Side-chain swaps in a nanobody modelled against an ESAT-6-like protein

The starting design is a 119-residue nanobody (VHH) that lies against a helical face of an ESAT-6-like protein, touching it with all three CDR loops and part of its framework. All structures and rankings here are computed, and no statement about binding has been checked by experiment.

Target sequence: MSDVIRLTPAELRDVARQYDTESGNIYDLLTRLDGMSSHLQDVWEGASSQAFAQQYQELRPSFDRMAALLNEVSMQLANSAQVLEDTDRQIASQIRG

Starting design: EVQLVESGGGLVQPGGSLRLSCAASGRTSSIFSMGWFRQAPGQEREFVALIFVYTGVADYSDSAKGRFTISRDNAKNTVYLQMNSLKPEDTGVYFCAATLRGSPDDFYWGQGTQVTVSS

Modelled complex:
């Protein structure tokens, strides 16, 4: 029988933190790219610069969505950790031995 | 630390509408997202809707899509959940939740507001 390891509340919270951190990292990356894209248009002329700026603007909503998804996963994992911790505490208090 | 206070719950007939409000106070400048979860008695708290503060991006559970709208008033640090076409299965306690940037260990939860959809 293969080993199946259920995450503890603490492990779930650790993963939740990681997802929240990566959500923030995406947001920070997009902030930096906004600045880099603006600067690039100031110093790089021609069709290639304009095409890059247009493509970035078309993709930006997808990255905003990814950041939102990662944070939502973080919130749901933290909620699951709390539910599991409350359940485990209740079961332990009811066990006689 | 952030405090969340919900209001706007009540009794409504199937097909009706309610608007929930959640006012945040405290260290509100660190809020990264706000959202709504709901819980029926004896059930797990389940996701309903989420809005990101910085981008305004919103997401919904499958059961909320098309019927519920989350919005935020940044000046008042208040999030709203407009619930339309309510069904009996929407009955439960609705909790406001928030995440803070730089405090990844904690969700912040309100006390909840009761929504009852019944004839």
């Amino acid at each position: 029988m293969s080993d199946v390891i259920r995450l503890t509340p603490a492990e779930l919270r650790d993963v939740a933190r990681q997802y929240d951190t990566e959500s923030g990292n995406i947001y920070d990356l997009l902030t930096r790219l906004d600045g880099m894209s603006s600067h690039l248009q100031d110093v790089w002329e021609g069709a290639s610069s304009q095409a890059f700026a247009q493509q970035y603007q078309e993709l930006r909503p997808s990255f905003d969505r990814m950041a939102a998804l990662l944070n939502e996963v973080s919130m749901q994992l933290a909620n699951s950790a709390q539910v599991l911790e409350d359940t485990d505490r209740q079961i332990a208090s009811q066990i006689r031995g | 630390e952030v405090q969340l206070v919900e209001s706007g719950g009540g009794l409504v007939q199937p097909g009706g509408s309610l608007r929930l409000s959640c006012a945040a106070s405290g260290r509100t400048s660190s809020i990264f997202s706000m959202g709504w979860f709901r819980q029926a008695p004896g059930q797990e708290r389940e996701f309903v809707a989420l809005i990101f503060v910085y981008t305004g991006v919103a997401d919904y559970s499958d059961s909320a899509k098309g019927r519920f709208t989350i919005s935020r008033d940044n000046a008042k640090n208040t999030v709203y959940l407009q619930m339309n076409s309510l069904k009996p299965e929407d009955t439960g306690v609705y909790f406001c939740a928030a995440t803070l940037r730089g405090s990844p260990d904690d969700f912040y939860w309100g006390q909840g507001t009761q929504v009852t959809v019944s004839s």

Residues are numbered sequentially along each chain, without an antibody numbering scheme. Binder Ser33 and Thr99 both hydrogen-bond to target Asn71. In CDR2, Phe52 rests on target Ala67, Ala68 and Asn71, while Tyr54 and Thr55 meet target Tyr27. In CDR3, Arg101 forms a salt bridge with target Asp28, and Phe107 covers target Ser74, Met75 and Ala78. Framework residues Phe37, Glu44, Arg45, Phe47 and Trp109 line the target from Glu72 to Val83. Each mutant is made from, and compared with, the best design so far, called the working design.

The mutant p.Phe52Arg/p.Arg101Tyr ranks worse, and the model cannot place it reliably on the target. It puts a charge where a ring lay on target Ala67 and Ala68, and removes the charge that paired with target Asp28. Either change could be responsible.

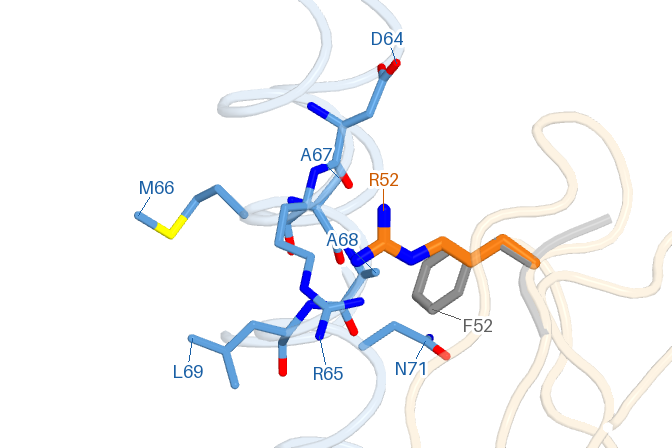
The p.Phe52Arg swap laid onto the earlier pose near target Ala67, Ala68 and Asn71, with the old side chain gray, the new one orange and target residues blue. Here and below, any dashes link polar atoms that lie close in one sampled model; the text follows the consensus of the predictions, so the two can differ.

With p.Arg101Leu/p.Phe107Met, predicted affinity is lower and the binding mode is uncertain. Leucine cannot keep the salt bridge to target Asp28, and flexible methionine may cover target Ser74, Met75 and Ala78 less well than a ring.

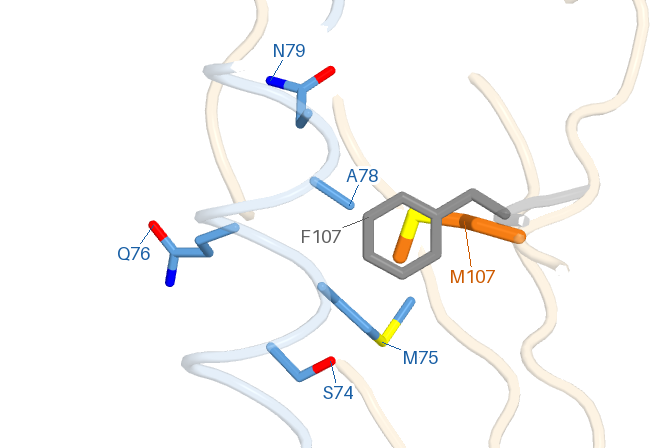
The p.Phe107Met swap laid onto the earlier pose beside target Ser74, Met75 and Ala78.

Next, p.Ser33Asn/p.Leu50Gln ranks worse, with no dependable model of the complex. The binder's small CDR1 serine donated or accepted a hydrogen bond at target Asn71, and its CDR2 leucine lay against target Glu72. Two larger amides may fit poorly in this central region.

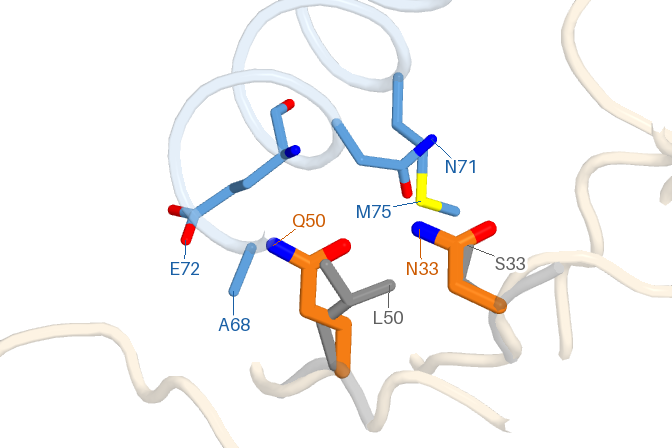
The p.Ser33Asn/p.Leu50Gln swaps laid onto the earlier pose near target Asn71, Glu72 and Met75.

Predicted affinity is also lower for p.Ser33Asp/p.Phe52Gln, whose placement is unresolved. Both original side chains touched target Asn71. Adding an acid near target Glu72 while removing the ring over the target's two alanines is plausibly unfavorable. The starting design remains the working design.

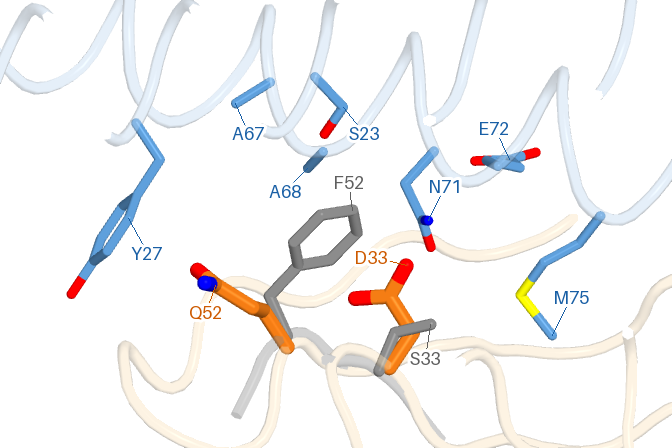
The p.Ser33Asp/p.Phe52Gln swaps laid onto the earlier pose near target Ala67, Ala68, Asn71 and Glu72.

The mutant p.Tyr54Pro/p.Pro104Tyr ranks far better and becomes the working design. Proline in CDR2 still meets target Tyr27, and the new CDR3 tyrosine only grazes target Arg17, as proline did. Elsewhere, binder Ala97 gains contact with target Met75 and binder Trp109 with target Ala78. These modest changes do not explain so large a gain. Moving a rigid proline from one loop to another may improve both loop shapes.

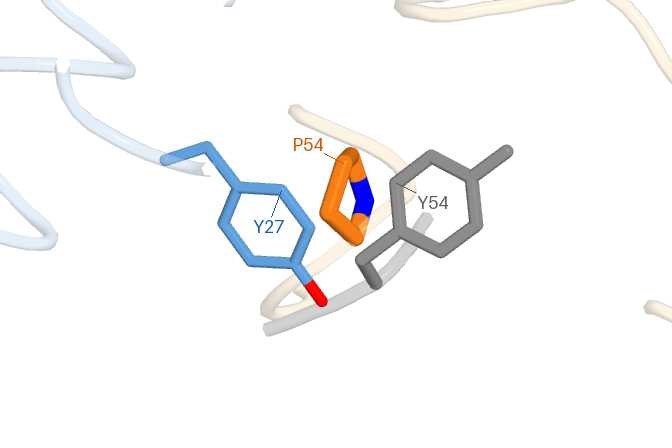
The p.Tyr54Pro swap beside target Tyr27.

For p.Pro54Ala/p.Asp106Glu, the ranking is about the same, and neither swap is kept. Alanine hardly reaches target Tyr27, while glutamate loses the aspartate's unfavorable closeness to target Asp20 and finds no stable partner. Binder Phe32 picks up target Tyr27, but the framework loses its contact with target Val83 and a backbone hydrogen bond to target Asn79. Gains and losses may cancel.

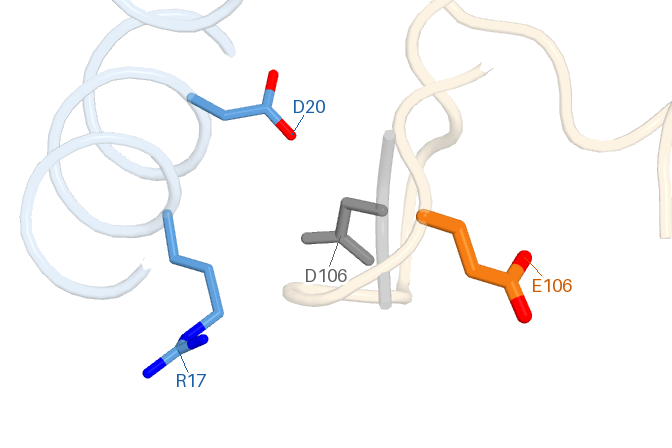
The p.Asp106Glu swap near target Arg17 and Asp20.

Predicted affinity is far lower with p.Phe32Pro/p.Arg101Tyr, which has no trustworthy pose. The binder gives up the CDR1 ring that lay on target Ser23 and Gly24, along with the arginine paired with target Asp28. Proline may also distort CDR1 next to Ser33.

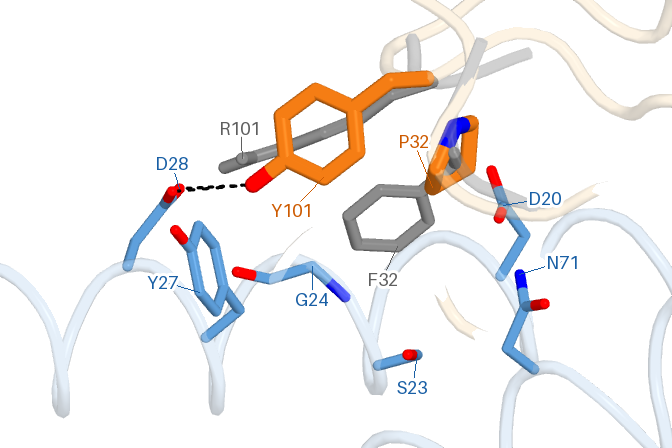
The p.Phe32Pro/p.Arg101Tyr swaps near target Ser23, Gly24, Tyr27 and Asp28.

The pair p.Phe52Trp/p.Phe107Ile ranks better and is carried forward. Tryptophan keeps the contacts with target Ala67, Ala68 and Asn71 and adds a hydrogen bond to target Asp64, as does nearby binder Thr55. An indole suits this spot because it offers both a broad nonpolar face and an NH donor. Isoleucine lies on target Met75, Ala78 and Asn79, whereas the working design's phenylalanine reached target Ala16, Arg17, Ser74 and Ala78. Binder Tyr104 also settles onto target Arg17, although a few contacts elsewhere disappear. The two swaps' contributions cannot be separated here.

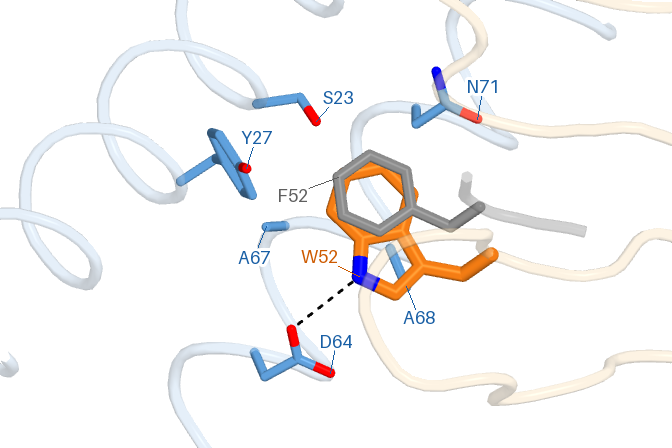
The p.Phe52Trp swap beside target Asp64, Ala67, Ala68 and Asn71.

The mutant p.Trp52Arg/p.Tyr104Ser ranks far worse and cannot be positioned with confidence. Arginine could in principle pair with target Asp64, but it lacks the indole's broad surface for covering the target's alanines. Serine meanwhile removes the ring that rested on target Arg17.

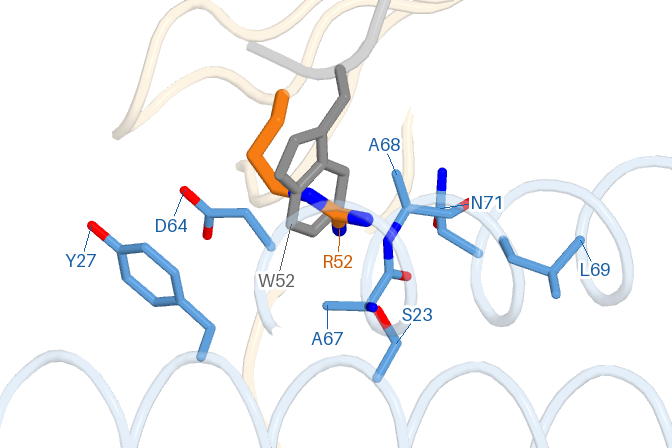
The p.Trp52Arg swap near target Asp64, Ala67, Ala68 and Asn71.

With p.Arg101Asn/p.Gly102Ser, predicted affinity is far lower and no reliable pose emerges. In this working design, binder Arg101 only brushes target Tyr27 and binder Gly102 only brushes target Asp20, so direct contacts explain little. CDR3 may need the glycine's backbone freedom, or the arginine's charge near the target's acidic residues.

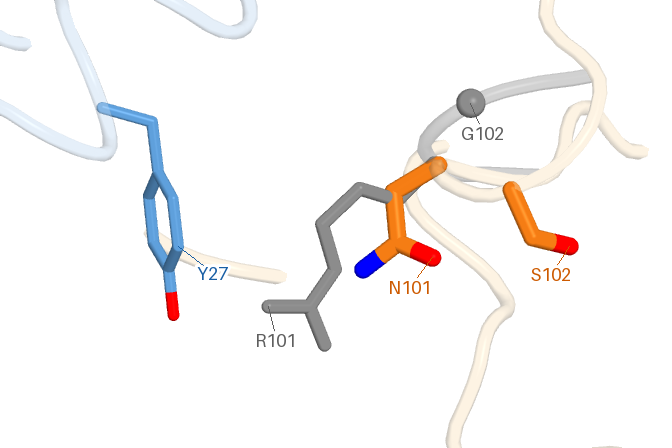
The p.Arg101Asn/p.Gly102Ser swaps laid onto the earlier pose near target Tyr27.

The combination p.Pro54Tyr/p.Ser103Gly ranks far worse, again without a credible pose. It restores the original tyrosine opposite target Tyr27 and removes a serine that scarcely touched target Asp20. The result fits a preference for proline at binder position 54, but a second consecutive glycine could also loosen CDR3.

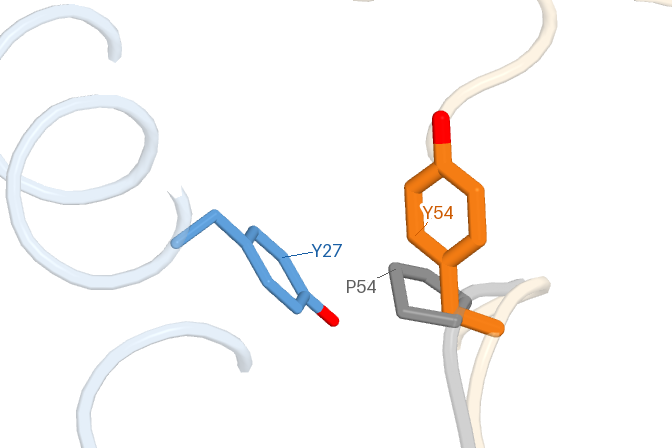
The p.Pro54Tyr swap beside target Tyr27.

Predicted affinity is essentially unchanged by p.Phe32Tyr/p.Tyr104Gly, and the working design stands. The CDR1 tyrosine keeps target Tyr27 and adds target Gly24. Glycine gives up the contact with target Arg17 but makes a backbone hydrogen bond to target Asp20, while binder Asp105 moves against target Arg17 and forms a salt bridge with target Arg13. These new contacts may compensate for the missing ring.

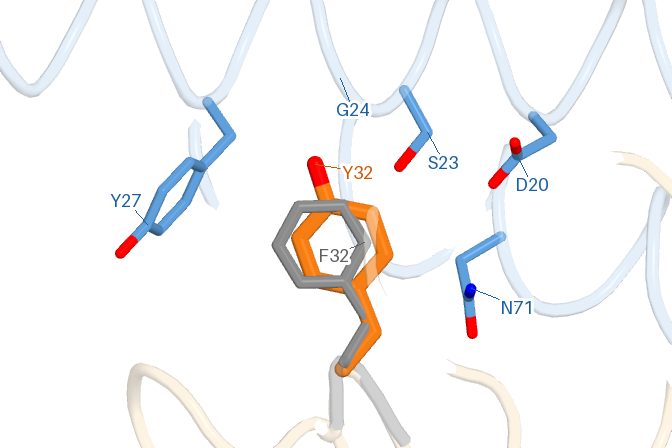
The p.Phe32Tyr swap near target Gly24 and Tyr27.

The mutant p.Pro54Ala/p.Tyr104Gly ranks far worse. Glycine again trades target Arg17 for a backbone hydrogen bond to target Asp20, while alanine leaves target Tyr27 and barely reaches target Asp64. New contacts from binder Arg101 to target Gly24 and binder Asp105 to target Arg17 do not make up the difference. Each swap appeared earlier in a neutral pair, so those partners may have masked a cost, or loosening both loops together may be too much.

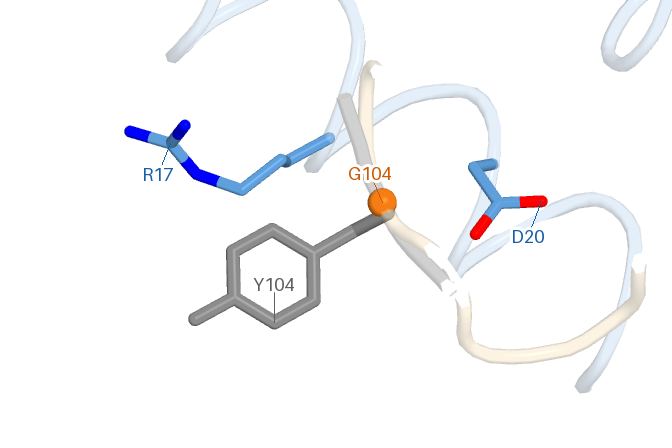
The p.Tyr104Gly swap near target Arg17 and Asp20.

For p.Thr99Ser/p.Asp105Gly, predicted affinity is higher, and this mutant becomes the working design. Serine preserves threonine's hydrogen bond to target Asn71 and its contact with target Met75, although binder Phe37 loses that methionine. Glycine gives up a contact with target Arg13 and a salt bridge with target Arg17, and just skims target Ala16, Asp20, Ser74 and Ala78. Binder Tyr104 now adds a backbone hydrogen bond to target Asp20 while staying on Arg17. A closer fit of the loop may outweigh the lost ion pair.

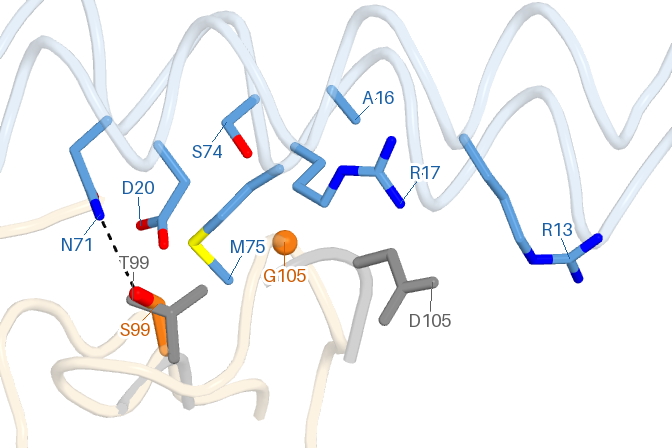
The p.Thr99Ser/p.Asp105Gly swaps near target Arg13, Arg17, Asp20, Asn71 and Met75.

The mutant p.Tyr104Glu/p.Gly105Glu ranks about level and is not adopted. Neither glutamate holds a lasting contact, so position 104 loses both target Arg17 and Asp20. Binder Asp106 instead forms a salt bridge with target Arg17 and touches target Ala78. This part of CDR3 appears able to engage the target in more than one way.

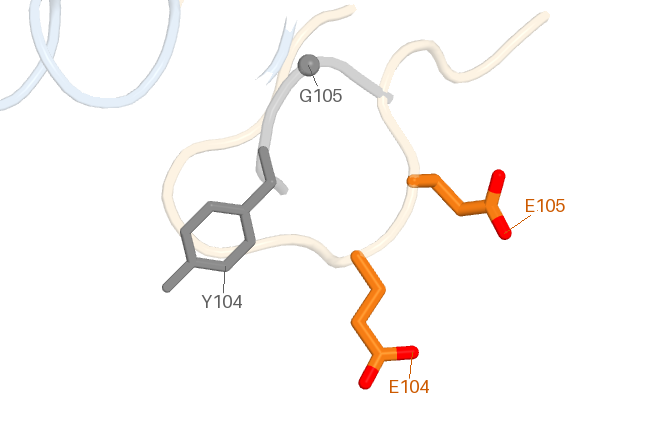
The p.Tyr104Glu/p.Gly105Glu swaps, with the old binder laid onto the new pose and no target residue near enough to draw.

Applied to the current working design, p.Trp52Arg/p.Tyr104Ser again ranks far worse, with no well-defined pose. It removes the indole spanning target Asp64 to Asn71 and the tyrosine engaging target Arg17 and Asp20. Because position 104 has accepted glycine and glutamate in some pairings, arginine at 52 is the likelier cause, though it is never tested alone.

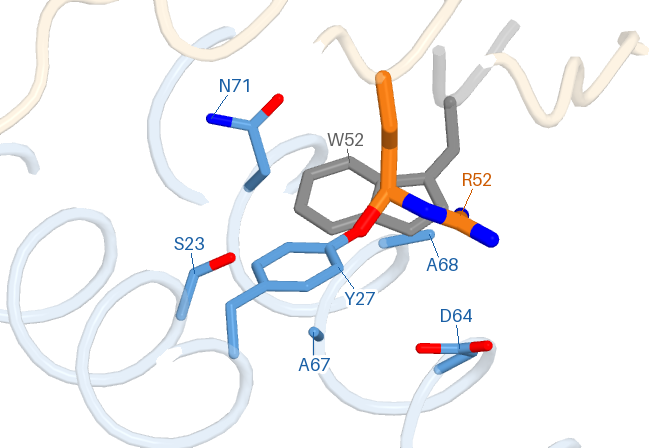
The p.Trp52Arg swap near target Asp64, Ala67, Ala68 and Asn71.

Predicted affinity is lower for p.Trp52Tyr/p.Ile107Phe. Tyrosine still covers target Ala67, Ala68 and Asn71, but the hydrogen bonds from binder positions 52 and 55 to target Asp64 both vanish. Phenylalanine spreads over target Ala16, Arg17, Ser74, Met75 and Ala78, and binder Tyr104 loses its bond to target Asp20. Extra nonpolar contact apparently does not repay the missing hydrogen bonds.

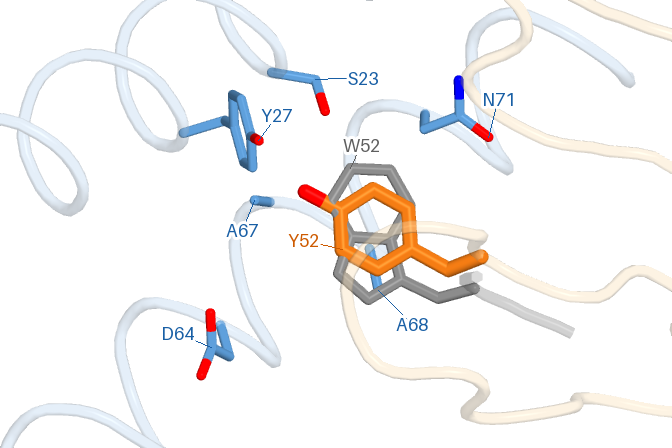
The p.Trp52Tyr swap beside target Asp64, Ala67, Ala68 and Asn71.

The mutant p.Trp52Tyr/p.Tyr104Gly ranks worse. Both hydrogen bonds to target Asp64 are again absent, although binder Val57 gains target Ala68. Glycine keeps the backbone bond to target Asp20 but loses target Arg17. The recurring loss at Asp64 suggests that tyrosine's hydroxyl cannot stand in for the indole NH in this geometry.

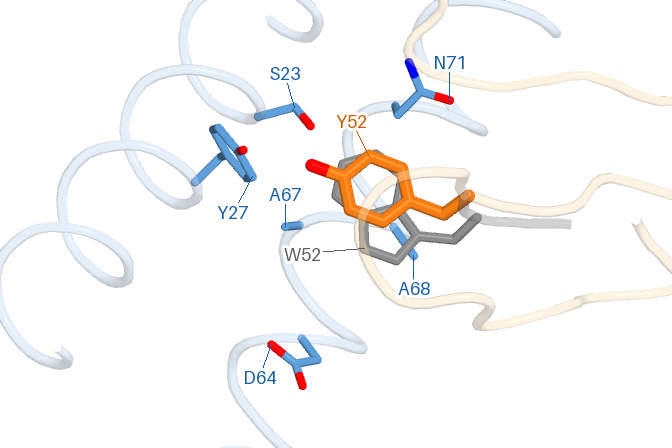
The p.Trp52Tyr swap near target Asp64, Ala67, Ala68 and Asn71.

The best design overall carries p.Phe52Trp/p.Tyr54Pro/p.Thr99Ser/p.Pro104Tyr/p.Asp105Gly/p.Phe107Ile. It ranks far better than the starting design, and its interface is predicted with confidence.

Final design: EVQLVESGGGLVQPGGSLRLSCAASGRTSSIFSMGWFRQAPGQEREFVALIWVPTGVADYSDSAKGRFTISRDNAKNTVYLQMNSLKPEDTGVYFCAASLRGSYGDIYWGQGTQVTVSS

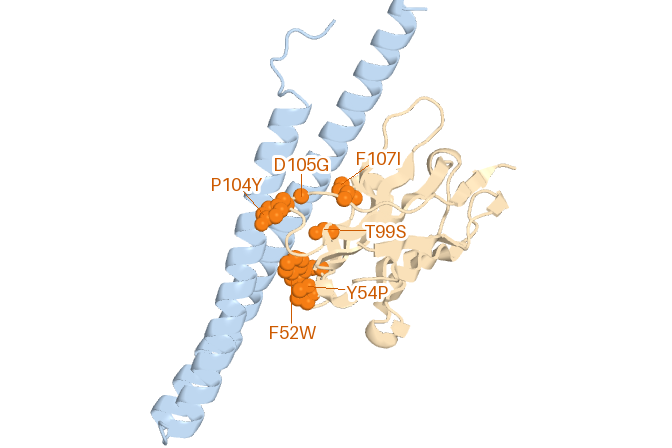
The whole final complex, with the target pale blue, the binder pale orange and side chains that differ from the start as orange spheres.

Because every mutant carries two swaps, the preferences at single positions are inferences. The predictions favor small hydroxyl side chains at binder positions 33 and 99 to hydrogen-bond with target Asn71. They favor tryptophan at 52, covering target Ala67 and Ala68 and joining binder Thr55 in bonding to target Asp64. Target Tyr27 is well served by proline at 54 and an aromatic ring at 32. Along the target from Glu72 to Asn79, the favored surface is largely nonpolar, supplied by binder Phe37, Phe47, Leu50, Ile107 and Trp109, with binder Arg45 hydrogen-bonding to Asn79.

In CDR3, the predictions favor keeping Arg101 opposite target Asp28, since every mutant replacing it ranks worse. Tyr104 followed by Gly105 suits target Arg17 and Asp20, although other arrangements there rank similarly. The changes to avoid are arginine or glutamine at 52, larger polar residues at 33, proline at 32, and loosening both loops at 54 and 104 together. Swaps at 102 and 103 also warrant caution despite their slight contact. Overall, the models favor well-fitted loops and well-placed hydrogen bonds over added bulk or charge.